The site on the phage gp6-like head-tail connector protein from Lactobacillales posed a problem of mixed chemistry. Its helices set hydrophobic side chains among acidic and basic ones, and an adjoining loop added aromatic rings. A binder had to cover the nonpolar surface without stripping water from charges that it left unpaired. All structures and binding changes described here were predicted, not measured.

Target sequence: MTEQEKVDLLPIFKERMHIFHDSEDDNLKAIIEGSKSEIKRMTGSDDLNIIGIRELVLERSRYVYNDSVEFFEDNFQAQILGMSAVISETEVTGDESVSTPEDK

Starting antibody Fv: VH: EVQLVQSGAEVKKPGASVKVSCKASGYDFLDYNIHWVRQAPGQGLEWIGGINIWLNETIYRRKFQGRVTMTADTSTSTVYMELSSLRSEDTAVYYCARSMLGRFKYWGQGTLVTVSS VL: DVQVTQSPSSLSASVGDRVTITCRSSQSLTDSDGKKKLSWYLHKPGKAPQLLIYEASNRASGVPDRFSGSGSGTDFTLTISSLQPEDFATYYCMQSLDRVITFGQGTKVEIK

Numbering is sequential along each chain. Antibody residues are marked heavy or light, and all others belong to the target. Each round was built on and compared with the current lead, initially the starting Fv.

Round 1 combined heavy Asp28Met and heavy Trp54Arg. The aspartate had formed salt bridges with target Arg16 and Arg54, while the tryptophan lay against Phe13, Arg16, Met17, Leu58, Glu59 and Arg62 and hydrogen-bonded to Glu59. The predicted verdict for binding was severe impairment. No reliable pose emerged. Replacing a broad ring with a positive charge among target arginines was a plausible cause, although the edits were not separated.

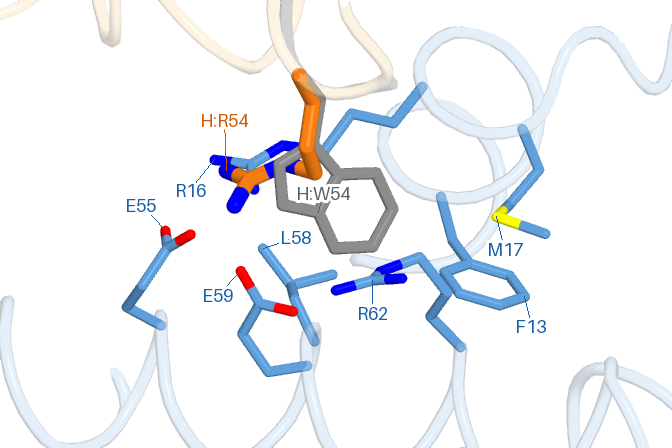
Heavy Trp54Arg is shown near target Phe13, Arg16, Met17, Glu59 and Arg62, with the old side chain gray, the new one orange and target residues blue. In every panel, a dashed line is a polar contact in that particular model; a bond that most other predictions lack is treated as absent in the text.

Round 2 introduced heavy Tyr32Gln in CDR-H1, where the tyrosine had rested on target Ile12. Per the model, binding moved downward relative to the current lead. The variant could not be placed with confidence, but a flexible amide probably covered the isoleucine less well than a ring.

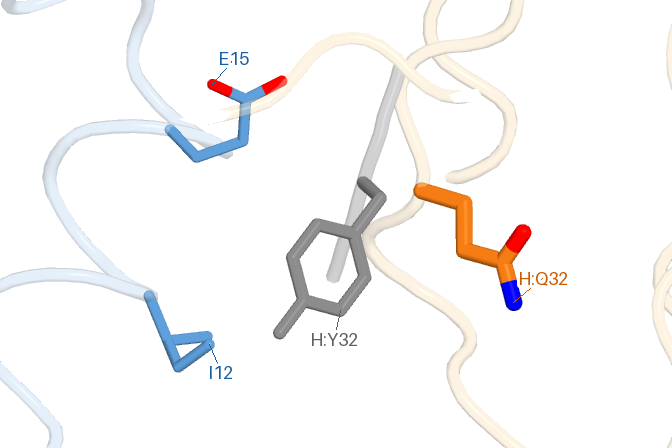
Heavy Tyr32Gln is shown beside target Ile12 and Glu15.

Round 3 tested heavy Leu55Phe in CDR-H2, replacing a side chain that touched target Met17. Benchmarked against the current lead, the variant ranked lower for predicted binding. Its pose was uncertain. Both residues are hydrophobic, so the size or shape of the ring may have been the difficulty.

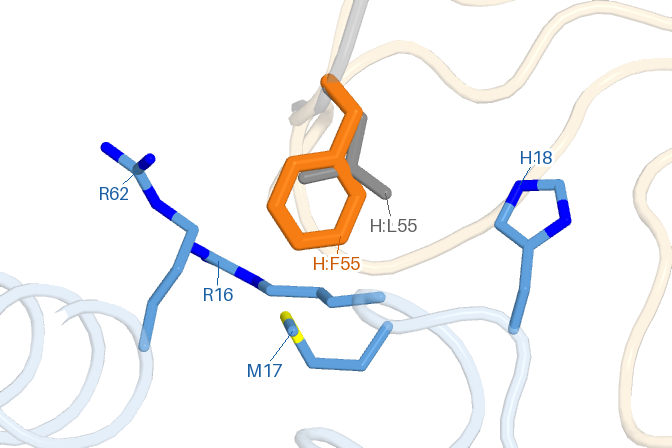
Heavy Leu55Phe is shown with target Arg16, Met17, His18 and Arg62.

Round 4 altered the same contact with target Met17 through heavy Leu55Asn. With this edit in place, modelled binding was much weaker than for the current lead. There was no dependable structure to inspect, but asparagine is close to leucine in size, suggesting that nonpolar character mattered here as well as shape.

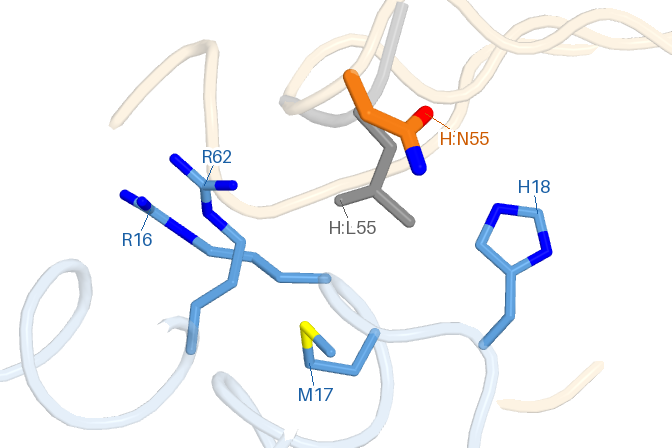
Heavy Leu55Asn is shown with target Arg16, Met17, His18 and Arg62.

Round 5 made the edit heavy Asp31Glu. The aspartate had sat against target Ile12 and formed salt bridges with Arg16 and Arg54. When glutamate was introduced, predicted binding fell sharply. The geometry remained unresolved, but because the charge was conserved, the extra methylene probably carried the carboxylate out of register with the arginines.

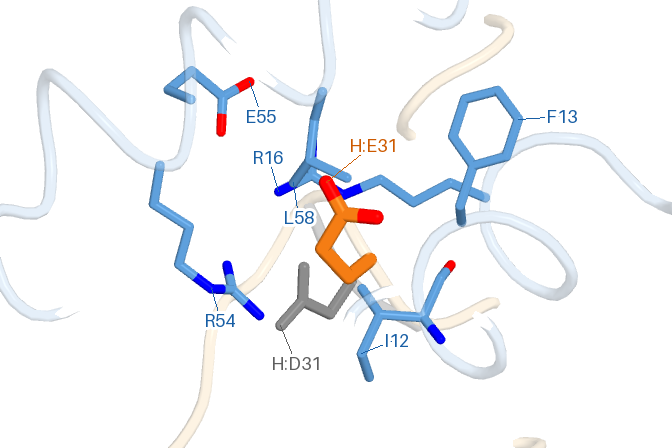
Heavy Asp31Glu is shown among target Ile12, Arg16, Arg54 and Glu55.

Round 6 paired heavy Asp28Ile with light Arg99Asp. The heavy aspartate had bridged to target Arg16 and Arg54 while lying near the like-charged Glu55, and the light arginine had touched His18. When both edits entered the current lead, computed binding improved, and they were carried forward.

Heavy Ile28 packed against target Arg54, and light Asp99 stayed against His18. Light Lys37 gained a hydrogen bond to the Phe20 backbone, while heavy Leu101 lost touch with that residue. Relief of repulsion near Glu55 or a better partner for the histidine could have contributed, but neither edit could be credited alone.

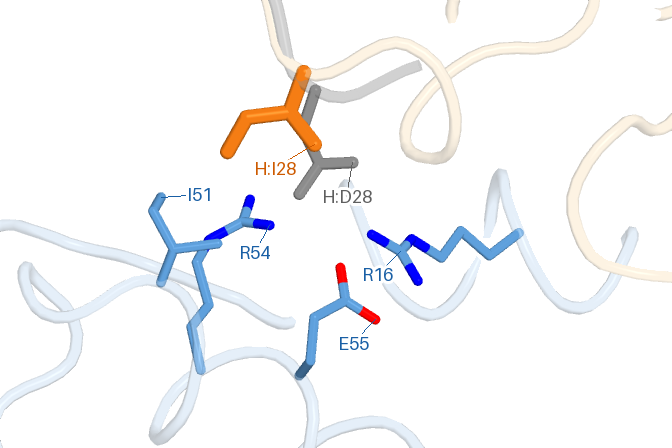
Heavy Asp28Ile is shown with target Arg16, Ile51, Arg54 and Glu55.

Round 7 tried heavy Trp54Phe at the ring that spanned the target surface from Phe13 and Met17 to Leu58, Glu59 and Arg62. The computed verdict was a large impairment of binding. No trustworthy pose was obtained. Phenylalanine is smaller and cannot donate the hydrogen bond to Glu59, so aromatic character alone appeared insufficient.

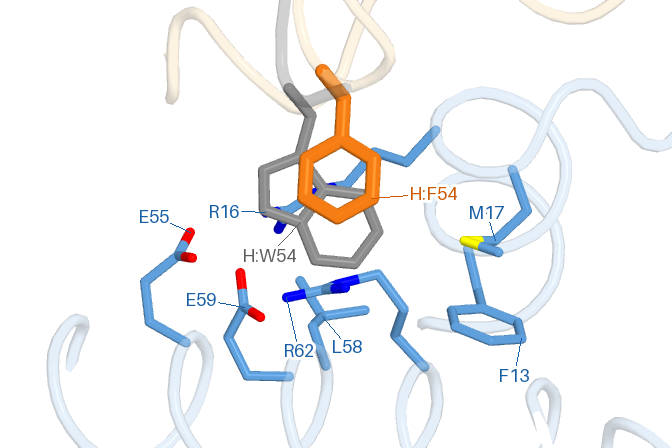
Heavy Trp54Phe is shown among target Phe13, Met17, Leu58, Glu59 and Arg62.

Round 8 introduced heavy Asn52Ile, replacing an amide that hydrogen-bonded to the backbone of target Arg16. Per the model, binding moved steeply upward, and the variant became the current lead.

Heavy Ile52 lay against target His18, as did heavy Ile59. Heavy Ser99 also gained a hydrogen bond to Glu15, and light Lys35 packed against Asp22. An interfacial hydrogen bond must repay the cost of removing water from both partners, so the original one may have been worth less than nonpolar packing around the histidine.

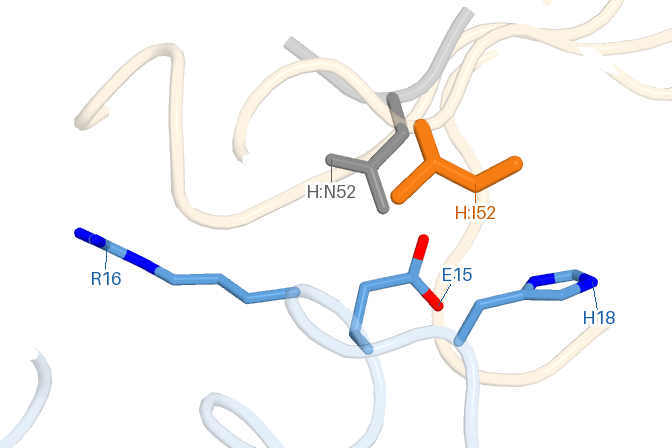
Heavy Asn52Ile is shown beside target Glu15, Arg16 and His18.

Round 9 combined heavy Ser99Arg and heavy Met100Tyr in CDR-H3. The serine had hydrogen-bonded to target Glu15, and the methionine had touched Pro11. Against the current lead, the variant ranked lower for predicted binding. The arginine and light Asp99 reached Phe20 and the tyrosine met Glu15, but heavy Asn33 lost hydrogen bonds and packing with Glu15. The bulkier pair may have disturbed that polar network.

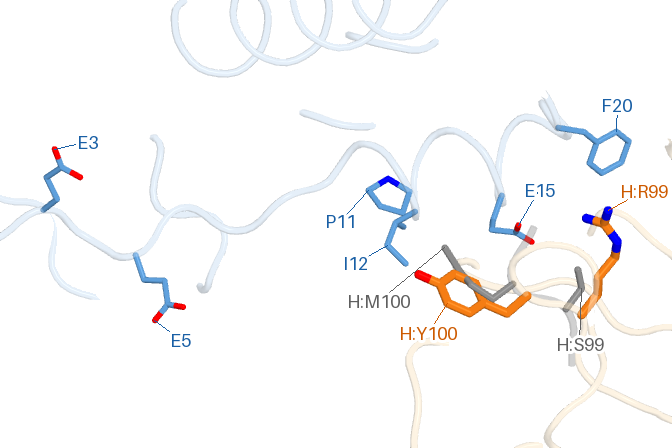
Heavy Ser99Arg and Met100Tyr are shown with target Pro11, Ile12, Glu15 and Phe20.

Round 10 tested light Lys37Tyr in CDR-L1, where the lysine by then only grazed target Phe20. With tyrosine in place, modelled binding was stronger than for the current lead, and the edit was kept. The new ring packed against Phe20, a likely source of the gain. Light Lys35 also exchanged its packing with Asp22 for a hydrogen bond to the Phe20 backbone, although it came near the positive Lys14.

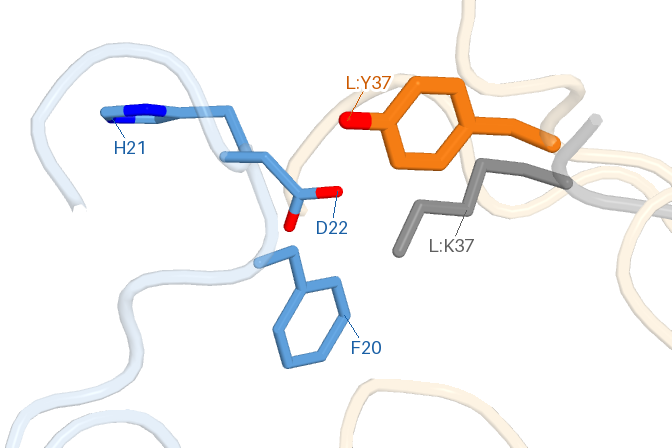
Light Lys37Tyr is shown beside target Phe20, His21 and Asp22.

Round 11 joined heavy Leu55Thr with heavy Leu101Asp. The first leucine had touched target Met17, while the second lay against Lys14, Glu15 and Phe20 and made a backbone hydrogen bond to Glu15. This pair impaired predicted binding. The threonine found no lasting contact, and the aspartate kept the backbone bond but placed negative charge beside Glu15, with which heavy Asn33 lost interactions. Lost packing and repulsion could both have contributed.

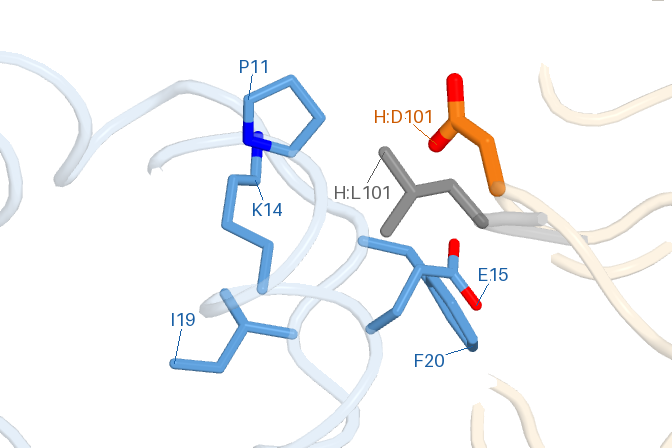
Heavy Leu101Asp is shown with target Pro11, Lys14, Glu15 and Phe20.

Round 12 made the edit heavy Leu30Thr at a residue in only marginal contact with target Arg16. When it was introduced into the current lead, computed binding was greatly weakened. The complex could not be modelled confidently, and so slight a contact did not explain the loss. The leucine may have helped to shape CDR-H1.

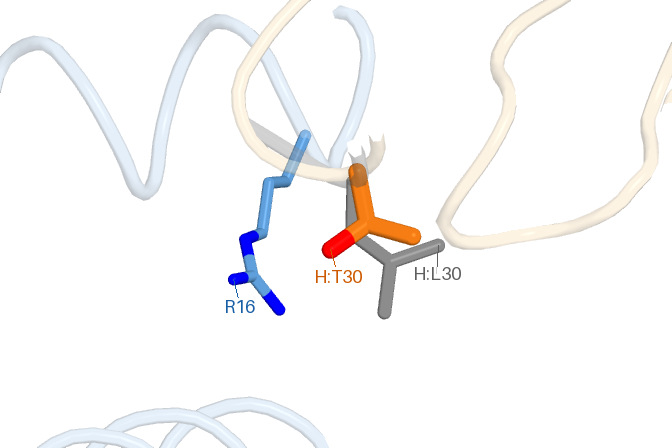
Heavy Leu30Thr is shown near target Arg16.

Round 13 tried heavy Asp31Tyr, replacing the side chain that touched target Ile12 and paired with Arg16 and Arg54. The predicted verdict for binding was a severe loss. No reliable pose was available, but together with the glutamate result, this suggested a need for both negative charge and short reach.

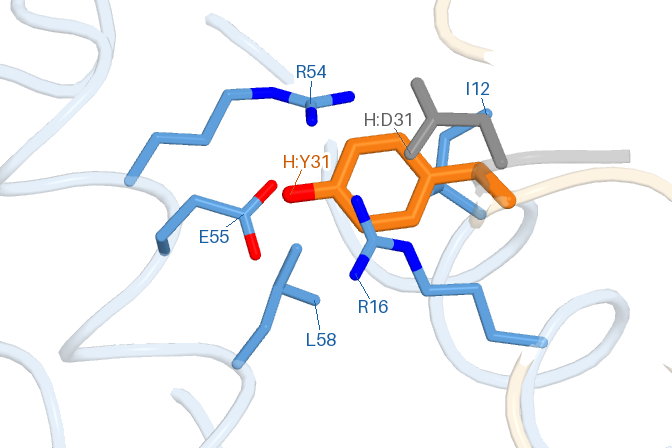
Heavy Asp31Tyr is shown among target Ile12, Arg16, Arg54 and Leu58.

Round 14 introduced heavy Ser99His at the serine that hydrogen-bonded to target Glu15. Per the model, binding moved neither clearly up nor down, and the current lead stayed. Histidine preserved the hydrogen bond and packed against Glu15 and Phe20, while heavy Leu101 reached Pro11. The cost of accommodating a larger polar group may have offset the added contact.

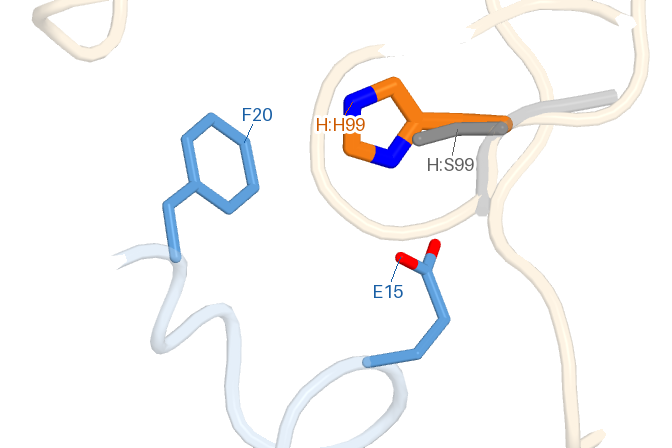
Heavy Ser99His is shown with target Glu15 and Phe20.

Round 15 tested heavy Tyr32Asp, removing the ring that rested on target Ile12. Benchmarked against the current lead, the variant ranked lower for computed binding. The aspartate lay against the like-charged Glu15. Heavy Ile28 and heavy Leu30 gained contacts with Arg54 and Arg16, respectively, but heavy Asn33 lost packing with Glu15 and heavy Met100 with Pro11. As with glutamine, uncovering Ile12 was a likely cost, here perhaps compounded by repulsion.

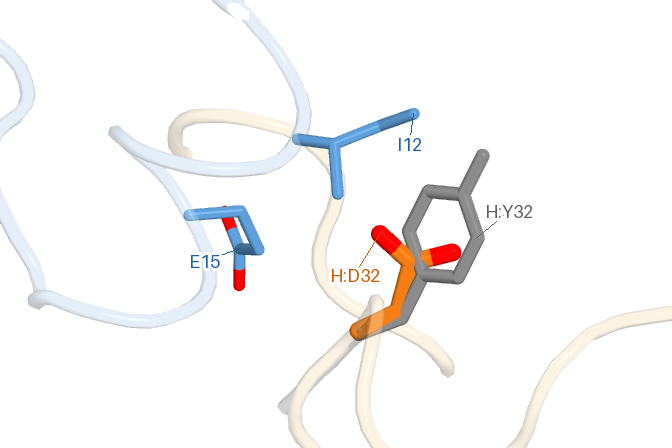
Heavy Tyr32Asp is shown beside target Ile12 and Glu15.

Round 16 paired heavy Gly102Gln with light Tyr37His. The glycine had just brushed target Glu15 and Phe20, whereas the tyrosine packed against Phe20. With both edits in place, predicted binding was about the same as for the current lead, and neither was kept. Glutamine met Phe20 as the histidine and heavy Leu101 drew away from it, and light Asp33 touched Ser23. One way of covering the phenylalanine may have substituted for another.

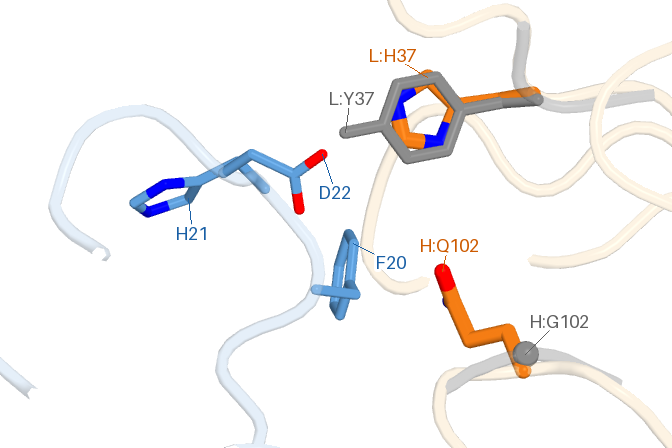
Heavy Gly102Gln and light Tyr37His are shown with target Phe20, His21 and Asp22.

Round 17 made the edit heavy Met100Asn, replacing the side chain that touched target Pro11. It did not appreciably move modelled binding and was not carried forward. Asparagine only skimmed Glu15, against which heavy Tyr32 now packed. The methionine's contact with the proline therefore seemed dispensable.

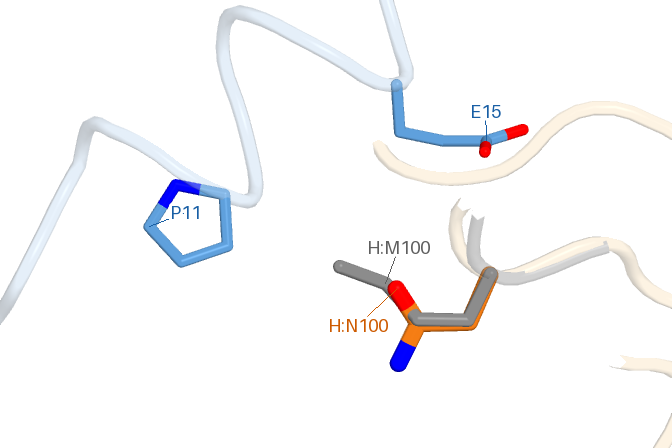
Heavy Met100Asn is shown near target Pro11 and Glu15.

Round 18 tried light Leu97Tyr in CDR-L3, where leucine had no persistent contact with the target. When it was introduced, predicted binding was left essentially unchanged, and the current lead was retained. Tyrosine found no steady partner either, probably because the position lay outside the interface.

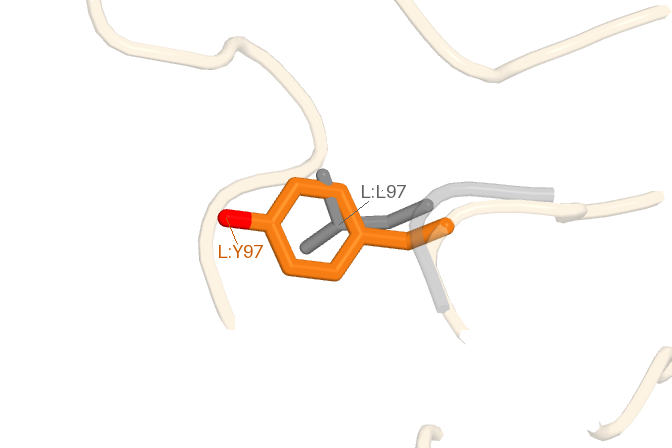
Light Leu97Tyr is shown with no target residue close enough to be drawn.

The best design of the series was the lead established in round 10, carrying heavy Asp28Ile, heavy Asn52Ile, light Lys37Tyr and light Arg99Asp. It ranked far above the start for predicted binding, and its interface was modelled with confidence.

Final sequence: VH: EVQLVQSGAEVKKPGASVKVSCKASGYIFLDYNIHWVRQAPGQGLEWIGGIIIWLNETIYRRKFQGRVTMTADTSTSTVYMELSSLRSEDTAVYYCARSMLGRFKYWGQGTLVTVSS VL: DVQVTQSPSSLSASVGDRVTITCRSSQSLTDSDGKKYLSWYLHKPGKAPQLLIYEASNRASGVPDRFSGSGSGTDFTLTISSLQPEDFATYYCMQSLDDVITFGQGTKVEIK

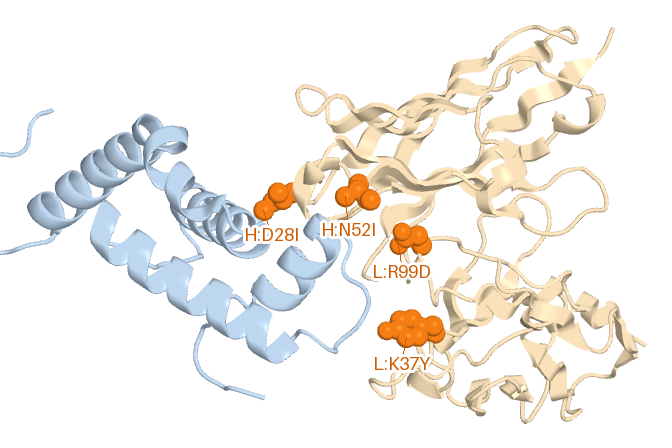
The whole final complex is shown with the target pale blue, the binder pale orange and the side chains that differ from the start as orange spheres.

Against the target's helices, the predictions favored a short acid at heavy 31 to pair with Arg16 and Arg54, and tryptophan at heavy 54 for broad packing and a hydrogen bond to Glu59. They preferred tyrosine at heavy 32 over Ile12, leucine at heavy 55 against Met17, and leucine at heavy 30 for reasons the contacts left unclear. Along the target's loop, they favored a branched hydrophobic residue at heavy 52 against His18 and cover for Phe20, supplied by tyrosine at light 37. Isoleucine at heavy 28 and aspartate at light 99 were supported only as a pair.

The predictions argued against even conservative replacement of heavy Asp31, Trp54 or Leu55. They also disfavored variants that put an acid beside target Glu15 or loosened its contacts with heavy Asn33, which held it together with heavy Ser99 and the backbone of heavy Leu101. Heavy 99, heavy 100 and light 97 each tolerated a single edit without clear gain. Overall, the computed preference was for closely fitting nonpolar cover on the target's exposed rings, with the polar network around its charges left intact.